Replacements in a minibinder against an Allomuricauda nuclear transport factor 2 family protein

The target was a nuclear transport factor 2 family protein from Allomuricauda, or possibly one domain of it.

Target sequence: MGKIRISKQIILFIGVIAITSCASSTDQKQLDKEMVLQTLKKFDDAVIERDEATLNALTATNLSYGHSSGKIQEKAEFVDDVVNGSFQFVSITNDNQSVNISENVAIVRHILSADATNAGQPAKVHIGIIMVFQLDENDKMVLLARQAYRLPS

Starting minibinder: SELTLEEIRRLAEEFAGAKSPPEGAQKFVEAIWPVVRNQEEMEEVLEVLRERFGFPEEHLEAIRKAFDAV

Predicted starting complex, target first:
Amino acid sequence: MGKIRISKQIILFIGVIAITSCASSTDQKQLDKEMVLQTLKKFDDAVIERDEATLNALTATNLSYGHSSGKIQEKAEFVDDVVNGSFQFVSITNDNQSVNISENVAIVRHILSADATNAGQPAKVHIGIIMVFQLDENDKMVLLARQAYRLPS
Amino acid sequence: SELTLEEIRRLAEEFAGAKSPPEGAQKFVEAIWPVVRNQEEMEEVLEVLRERFGFPEEHLEAIRKAFDAV
């Protein structure tokens, strides 16, 4: 004589509506002066070292690189001239430096003094500089523009 | 001060004695730097070197690159 046990298991699956308000962070990396100056130092060191990979990483695709003569280079010509050109920076000193930040853009002004060579011929550089750095779409700081200008005599 | 034809002749002769076109170009640009201020003025000097002193395009290009370097 067995007791008949009828267990009806009703499993009710309640669908969990996960309202994920992903604050997909529009938290953009914010510029500060330390970041700008660190990027500038890496850029100047890459110019001295003729470091193609770093120069490409630190410059915008649409780079505008102006020389004190009025010559303007795009990125490919600029990087090639630094890496393969006869003119080579040996040391760089930046004086009277200012940094102004607006949103994702930084404007740097300074007086550049440098020792250089041109095919082994010593050269000295003393020019005014403006540089425009920006955060790109990947939150990487890159040089967008540089203009050199002759100082008053 | 102005860059005279006589000064350009002297600098052209110094360039002819240089170890290489880039070295000669650097010395040339340093000598003219106080008086030649931009690309337009530099191209005028290059035309004199081409027409009056028979500079080949390789040498003119070396001078142009040295002038544009900074």
């Amino acid at each position: 004589m067995g007791k008949i046990r009828i267990s009806k298991q009703i499993i009710l699956f309640i669908g969990v509506i996960a309202i994920t308000s992903c604050a997909s962070s529009t938290d953009q990396k914010q510029l500060d002066k330390e970041m700008v100056l660190q990027t500038l130092k890496k850029f100047d060191d890459a110019v001295i070292e003729r470091d193609e990979a770093t120069l490409n990483a630190l410059t915008a695709t649409n780079l505008s690189y102006g020389h004190s003569s009025g010559k303007i280079q795009e990125k490919a010509e600029f990087v090639d001239d630094v890496v393969n050109g006869s003119f080579q920076f040996v040391s760089i000193t930046n004086d009277n430096q200012s940094v102004n930040i607006s949103e994702n853009v930084a404007i740097v002004r300074h007086i550049l003094s440098a020792d250089a060579t041109n095919a082994g011929q010593p050269a000295k550089v003393h020019i005014g500089i403006i540089m425009v750095f920006q955060l790109d779409e990947n939150d990487k700081m890159v040089l967008l523009a540089r203009q050199a200008y002759r100082l008053p005599s | 001060s102005e860059l005279t034809l006589e000064e350009i002749r002297r600098l052209a002769e110094e360039f002819a004695g240089a170890k290489s076109p880039p070295e000669g170009a650097q010395k040339f640009v340093e000598a003219i730097w106080p008086v030649v201020r931009n690309q337009e003025e530099m191209e005028e000097v290059l035309e004199v070197l081409r027409e009056r002193f028979g500079f080949p395009e390789e040498h003119l290009e070396a001078i142009r690159k040295a002038f544009d370097a900074v």

All structures and binding effects were predicted by evaluating modeled interfaces, and none was measured.

Design 1. The modeled complex suggested that K27→R left binding about the same as in the parent sequence. The lysine, in the binder's second helix, had rested against the target's Q121. Arginine kept that contact and added a hydrogen bond to the same residue, but with no evident benefit, and the lysine stayed.

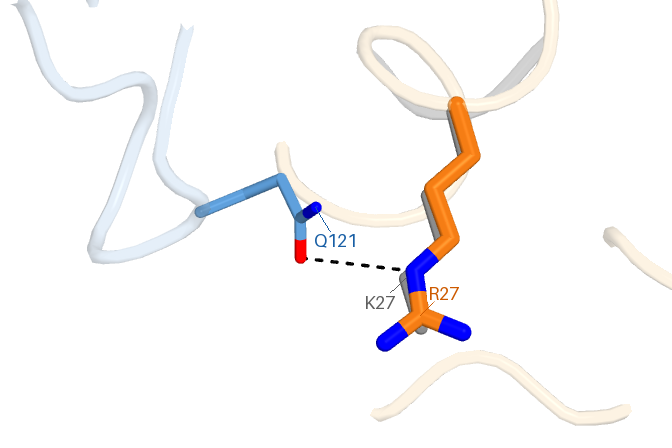
K27→R near the target's Q121, with the old side chain in gray, the new one in orange and target residues in blue. Here and below, any dashes link polar atoms that lie close in one sampled model; the discussion ignores those that don't recur across predictions.

Design 2. For Q39→R, predicted affinity fell far below that of the parent sequence. The glutamine, in helix 3, had lain along the target's S69, G70 and K71, with a main-chain hydrogen bond to S69 and a side-chain bond to the K71 backbone. Arginine lost the G70 contact and the K71 bond, while the binder's A69 and V70 lost backbone bonds to the target's H67 and R146. A long, positive side chain probably fitted poorly beside a lysine.

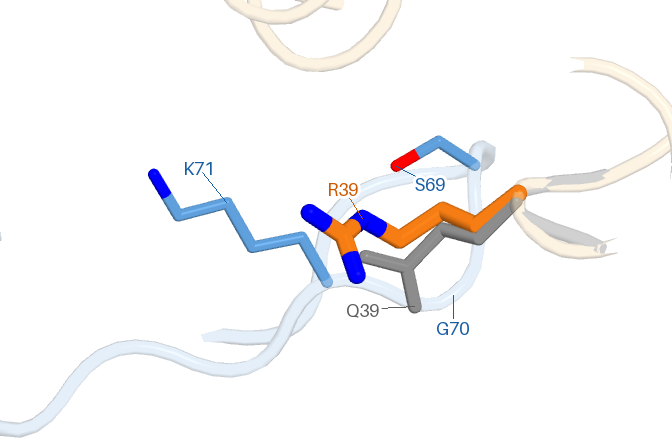
Q39→R beside the target's S69, G70 and K71.

Design 3. With Q26→E, binding was expected to weaken sharply. This helix 2 glutamine had hydrogen-bonded to the target's N118 while nestling against N118, Q121 and A123. Glutamate kept the bond but lost the packing, and the binder's V70 lost its main-chain bond to the target's S68. The two side chains are nearly the same shape, so the new charge or the missing amide donor was the likely cause.

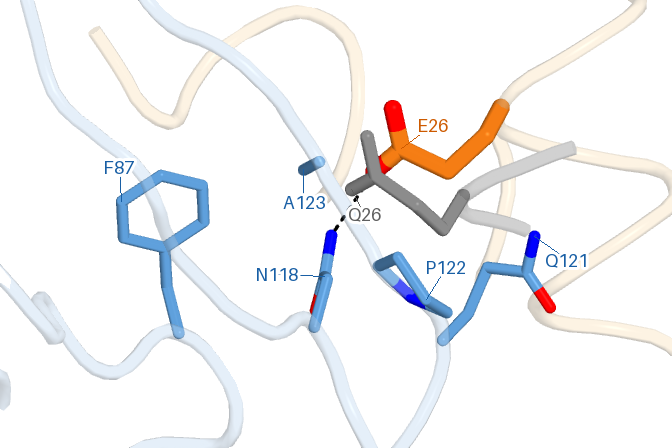
Q26→E among the target's F87, N118, Q121, P122 and A123.

Design 4. Modeling indicated that A69→I loosened binding greatly. The alanine, at the end of helix 4, had touched the target's F87 and bonded through its backbone to the target's H67. Isoleucine still reached F87, but the hydrogen bond disappeared and the binder shifted on the target, suggesting too little room for a large, branched side chain.

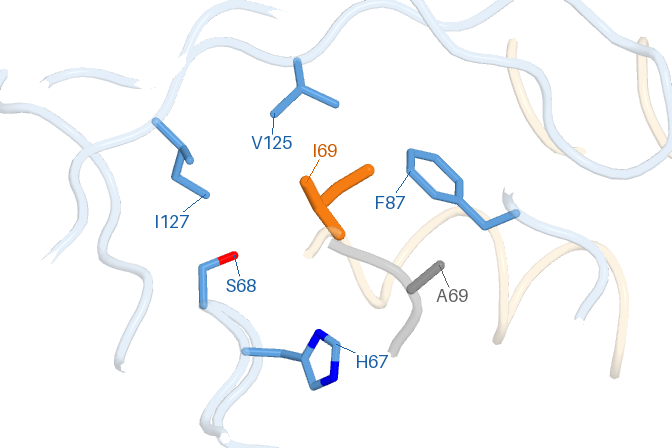
A69→I with the target's H67, S68, F87, V125 and I127.

Design 5. The affinity predicted for Q39→N was far lower than that of the parent sequence. Asparagine preserved the main-chain bond and packing with the target's S69 but no longer engaged G70 or K71, presumably because it was a methylene shorter. As with arginine, the backbone bonds from the binder's A69 and V70 to the target's H67 and R146 also went.

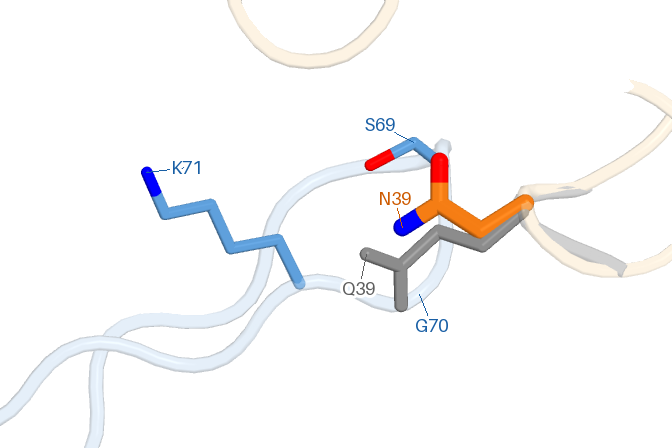
Q39→N near the target's S69, G70 and K71, with the old binder laid onto the new pose.

Design 6. When A69→V was applied, the computed binding weakened, though less severely than with isoleucine. Valine retained the backbone bond to the target's H67 and the contact with F87, but the neighboring binder residue V70 lost its own hold on F87. Even modest extra bulk seemed to disturb the seating of the C-terminus.

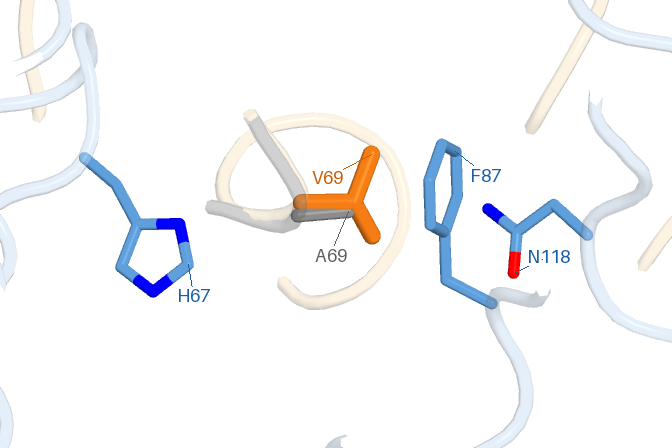
A69→V with the target's H67, F87 and N118.

Design 7. The model suggested that F67→S made binding much weaker. The phenylalanine in helix 4 had leaned on the target's S69, which the small serine only grazed, and the binder's Q39 lost its bond to the target's K71 backbone. The ring may have supported the surrounding binder structure as well as supplying a contact surface.

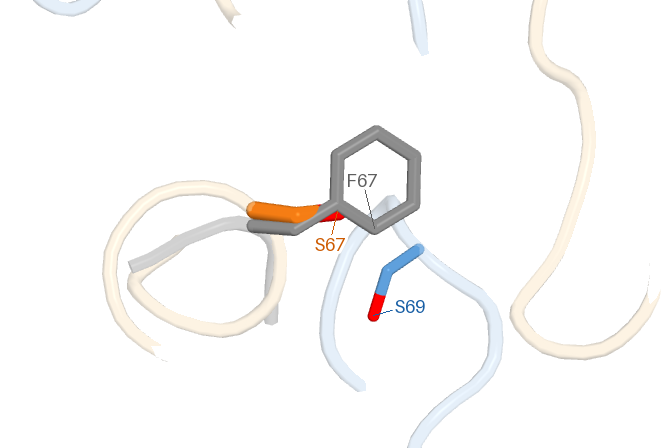
F67→S beside the target's S69.

Design 8. Predicted affinity declined steeply with D68→M. The aspartate in helix 4 had made a backbone hydrogen bond to the target's H67 and a side-chain bond to S69, and had rested against K71. Methionine kept only the K71 contact, the binder moved, and its V70 lost the bond to the target's R146. A greasy side chain was apparently a poor substitute for a carboxylate that could accept a bond from serine and complement a nearby lysine.

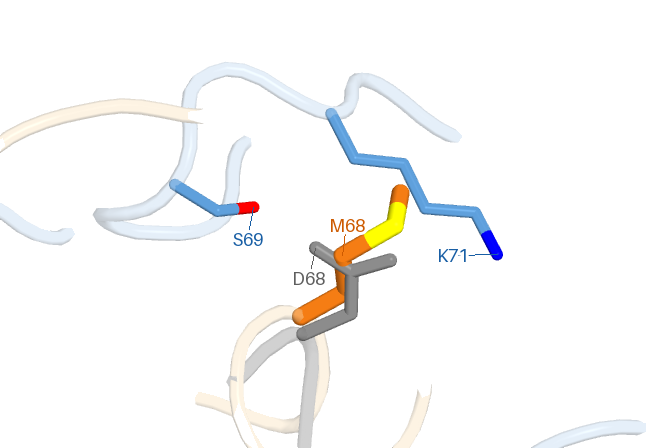
D68→M near the target's S69 and K71, with the old binder laid onto the new pose.

Design 9. With E30→D, binding was expected to strengthen, and this design became the parent sequence. The glutamate in helix 2 had only brushed the target's P122 and A123, and the shorter aspartate brushed just P122. No new interaction appeared, so the contacts did not explain the gain.

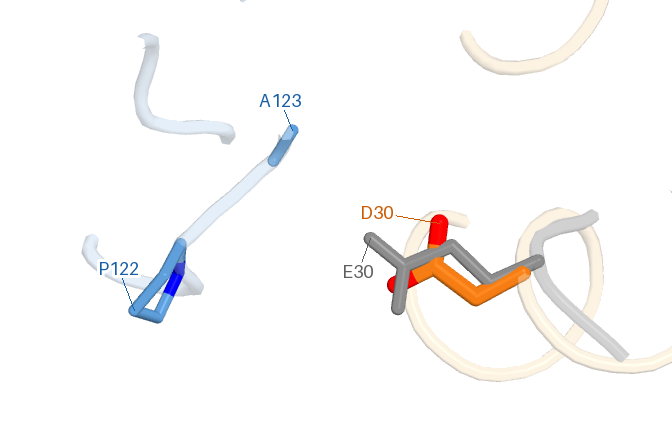
E30→D near the target's P122 and A123.

Design 10. The modeled complex pointed to much looser binding for Q26→N than for the new parent sequence. Asparagine held on to the target's N118 but fell short of Q121 and A123. The binder's P22 also came away from the target's S86, and its K27 from Q121. Since glutamate had fared badly too, the site appeared to need both the length and the neutral amide of glutamine.

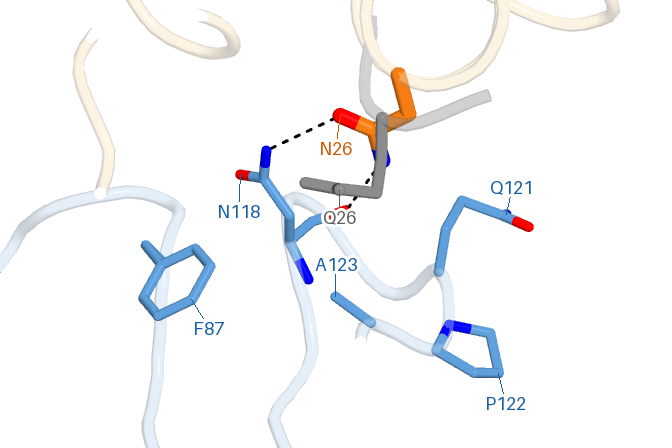
Q26→N among the target's F87, N118, Q121, P122 and A123.

Design 11. For F67→M, the affinity prediction was a large decline. Methionine made only glancing contact with the target's S69 and R150, and a new hydrogen bond from the binder's R37 to the target's L151 backbone did not compensate. Together with the serine result, this suggested that the broad, rigid ring mattered and that hydrophobicity alone was insufficient.

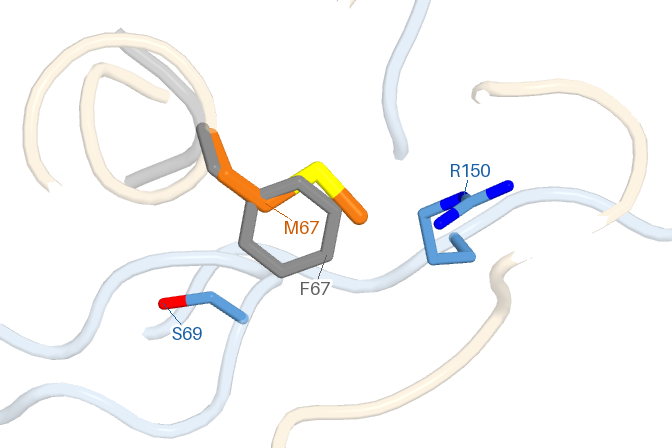
F67→M with the target's S69 and R150.

Design 12. Once N38→E was introduced, binding was predicted to weaken. The asparagine, in the loop before helix 3, had lightly touched the target's S69, whereas glutamate made no lasting contact with the target. The bond from the binder's R37 to the target's L151 backbone appeared again. So small a lost contact hardly explained the decline, and an effect on the loop's shape was possible.

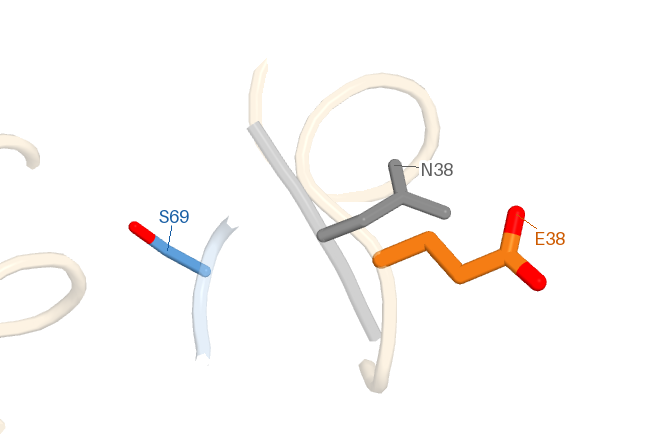
N38→E near the target's S69.

Design 13. Modeling suggested that E23→Q tightened binding, and it was carried forward with D30 as the parent sequence. The glutamate in helix 2 had simply lain against the target's Q121. Glutamine kept that contact, added one with A119 and hydrogen-bonded to the A119 backbone. An amide can donate to a backbone carbonyl, which a carboxylate cannot, and this plausibly accounted for the gain.

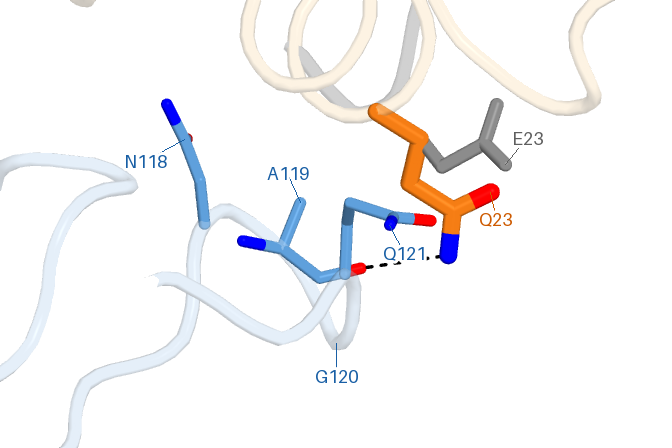
E23→Q beside the target's N118, A119, G120 and Q121.

Design 14. Predicted affinity for Q39→L dropped below that of the updated parent sequence. Leucine preserved the main-chain bond to the target's S69 and the fit along S69, G70 and K71, but its side chain could not bond to the K71 backbone. The binder's R37 again picked up the target's L151. The loss was milder than with arginine or asparagine, consistent with packing and the amide's hydrogen bond each contributing.

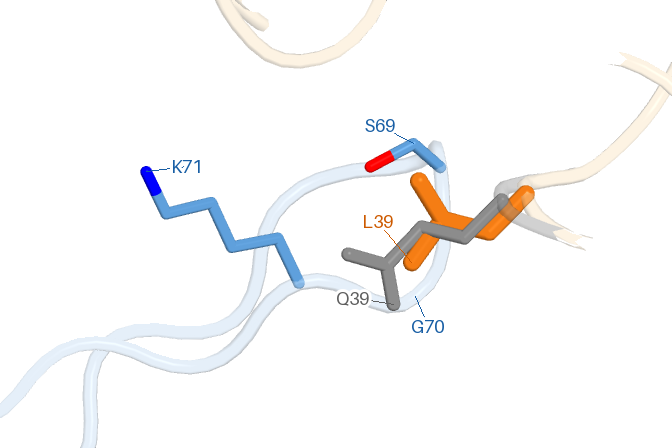
Q39→L beside the target's S69, G70 and K71.

Design 15. With A69→G, binding was expected to be far weaker. No reliable placement of the binder emerged, so its contacts could not be read. Glycine removed the methyl group that had met the target's F87 and may have frayed the helix end. With valine and isoleucine also disfavored, alanine seemed to be the size that fitted.

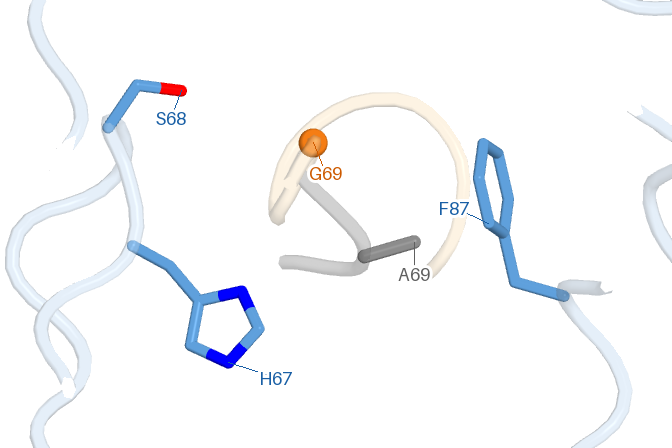
A69→G with the target's H67, S68 and F87.

Design 16. The model indicated that D68→M, now in the parent sequence carrying Q23 and D30, loosened binding greatly. This time methionine kept the backbone bond to the target's H67 and touched S69 and K71, but the binder's Q39 lost its packing against S69 and G70 and its bond to K71. Both methionine designs lacked the side-chain bond to S69, which supported a role for the aspartate in organizing this patch.

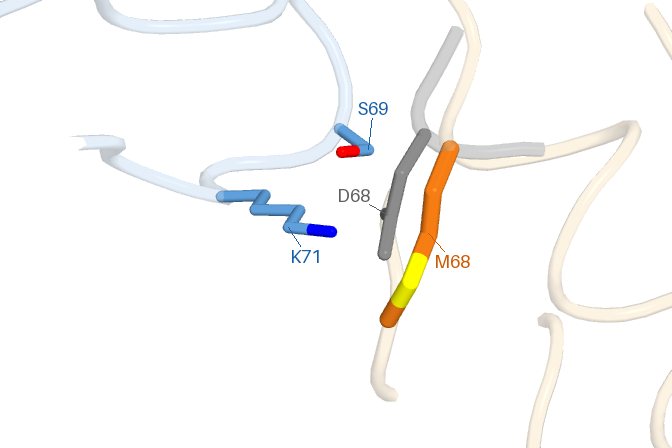
D68→M near the target's S69 and K71.

Design 17. The affinity computed for V36→D fell far short of the parent sequence. The valine, in the loop after helix 2, had bonded through its backbone to the target's R150. Although aspartate might seem a natural partner for arginine, the binder could no longer be placed with confidence. The cause was therefore uncertain, but valine may have helped hold the loop in shape.

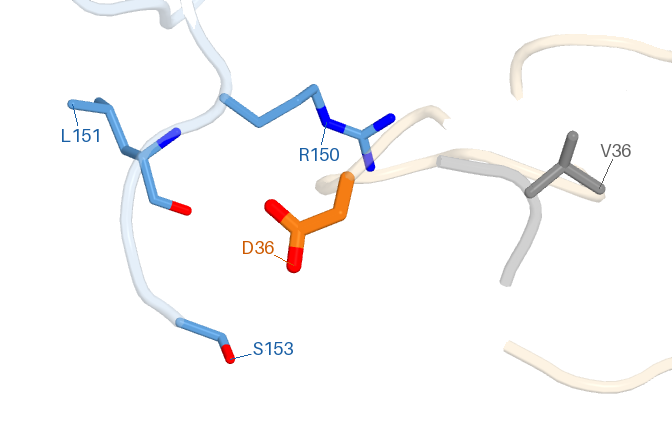
V36→D near the target's R150, L151 and S153, with the variant laid onto the earlier design's pose.

Design 18. When Q26→D was applied, predicted binding weakened drastically. The model found no dependable binding arrangement to compare with glutamine's fit against the target's N118, Q121 and A123. Aspartate combined the charge of glutamate with the short reach of asparagine, each already disfavored here.

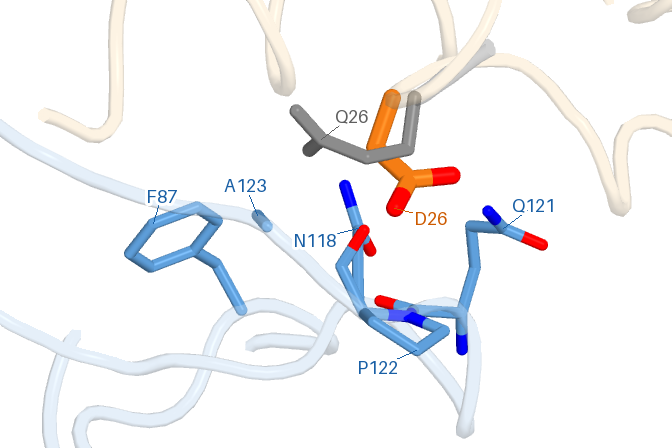
Q26→D among the target's F87, N118, Q121, P122 and A123, with the variant laid onto the earlier design's pose.

The best sequence overall was design 13, carrying E23→Q and E30→D. It was predicted to bind better than the starting minibinder, with a confidently modeled interface.

Final sequence: SELTLEEIRRLAEEFAGAKSPPQGAQKFVDAIWPVVRNQEEMEEVLEVLRERFGFPEEHLEAIRKAFDAV

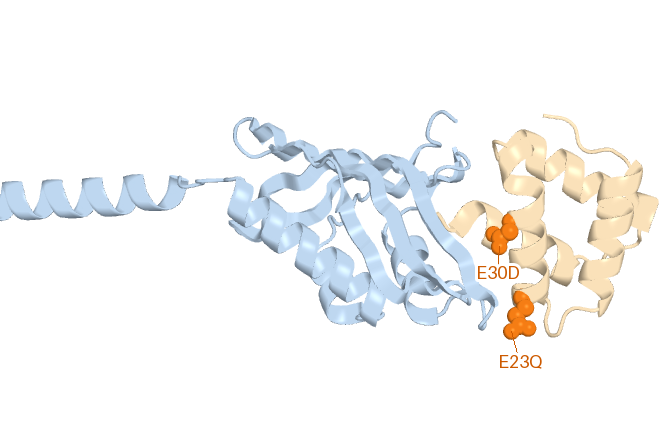
The whole final complex, with the target in pale blue, the binder in pale orange and the side chains that differ from the start as orange spheres.

For this target, the predictions favored neutral amides with enough reach: binder Q23 and Q26 against the target's stretch from N118 to A123, and binder Q39 along its S69 to K71. At the binder's C-terminal end they favored an aromatic F67 and a hydrogen-bonding D68 beside the target's S69, and a small A69 against F87. The binder's V70, never replaced, met the target's F87, V125 and I127 and bonded through its backbone to S68 and R146. Binder W33, V36 and R37 engaged the target's R150, although only V36 was tested. At the margins, aspartate was preferred to glutamate at binder position 30, and lysine and arginine served about equally at 27.

The predictions argued against acidic or shorter side chains at binder position 26, acids at 36 and 38, arginine, asparagine or leucine at 39, serine or methionine at 67, methionine at 68, and either extra bulk or glycine at 69. An added hydrogen bond did not by itself ensure a predicted gain, and the replacements that helped left the existing packing and side-chain bonds in place.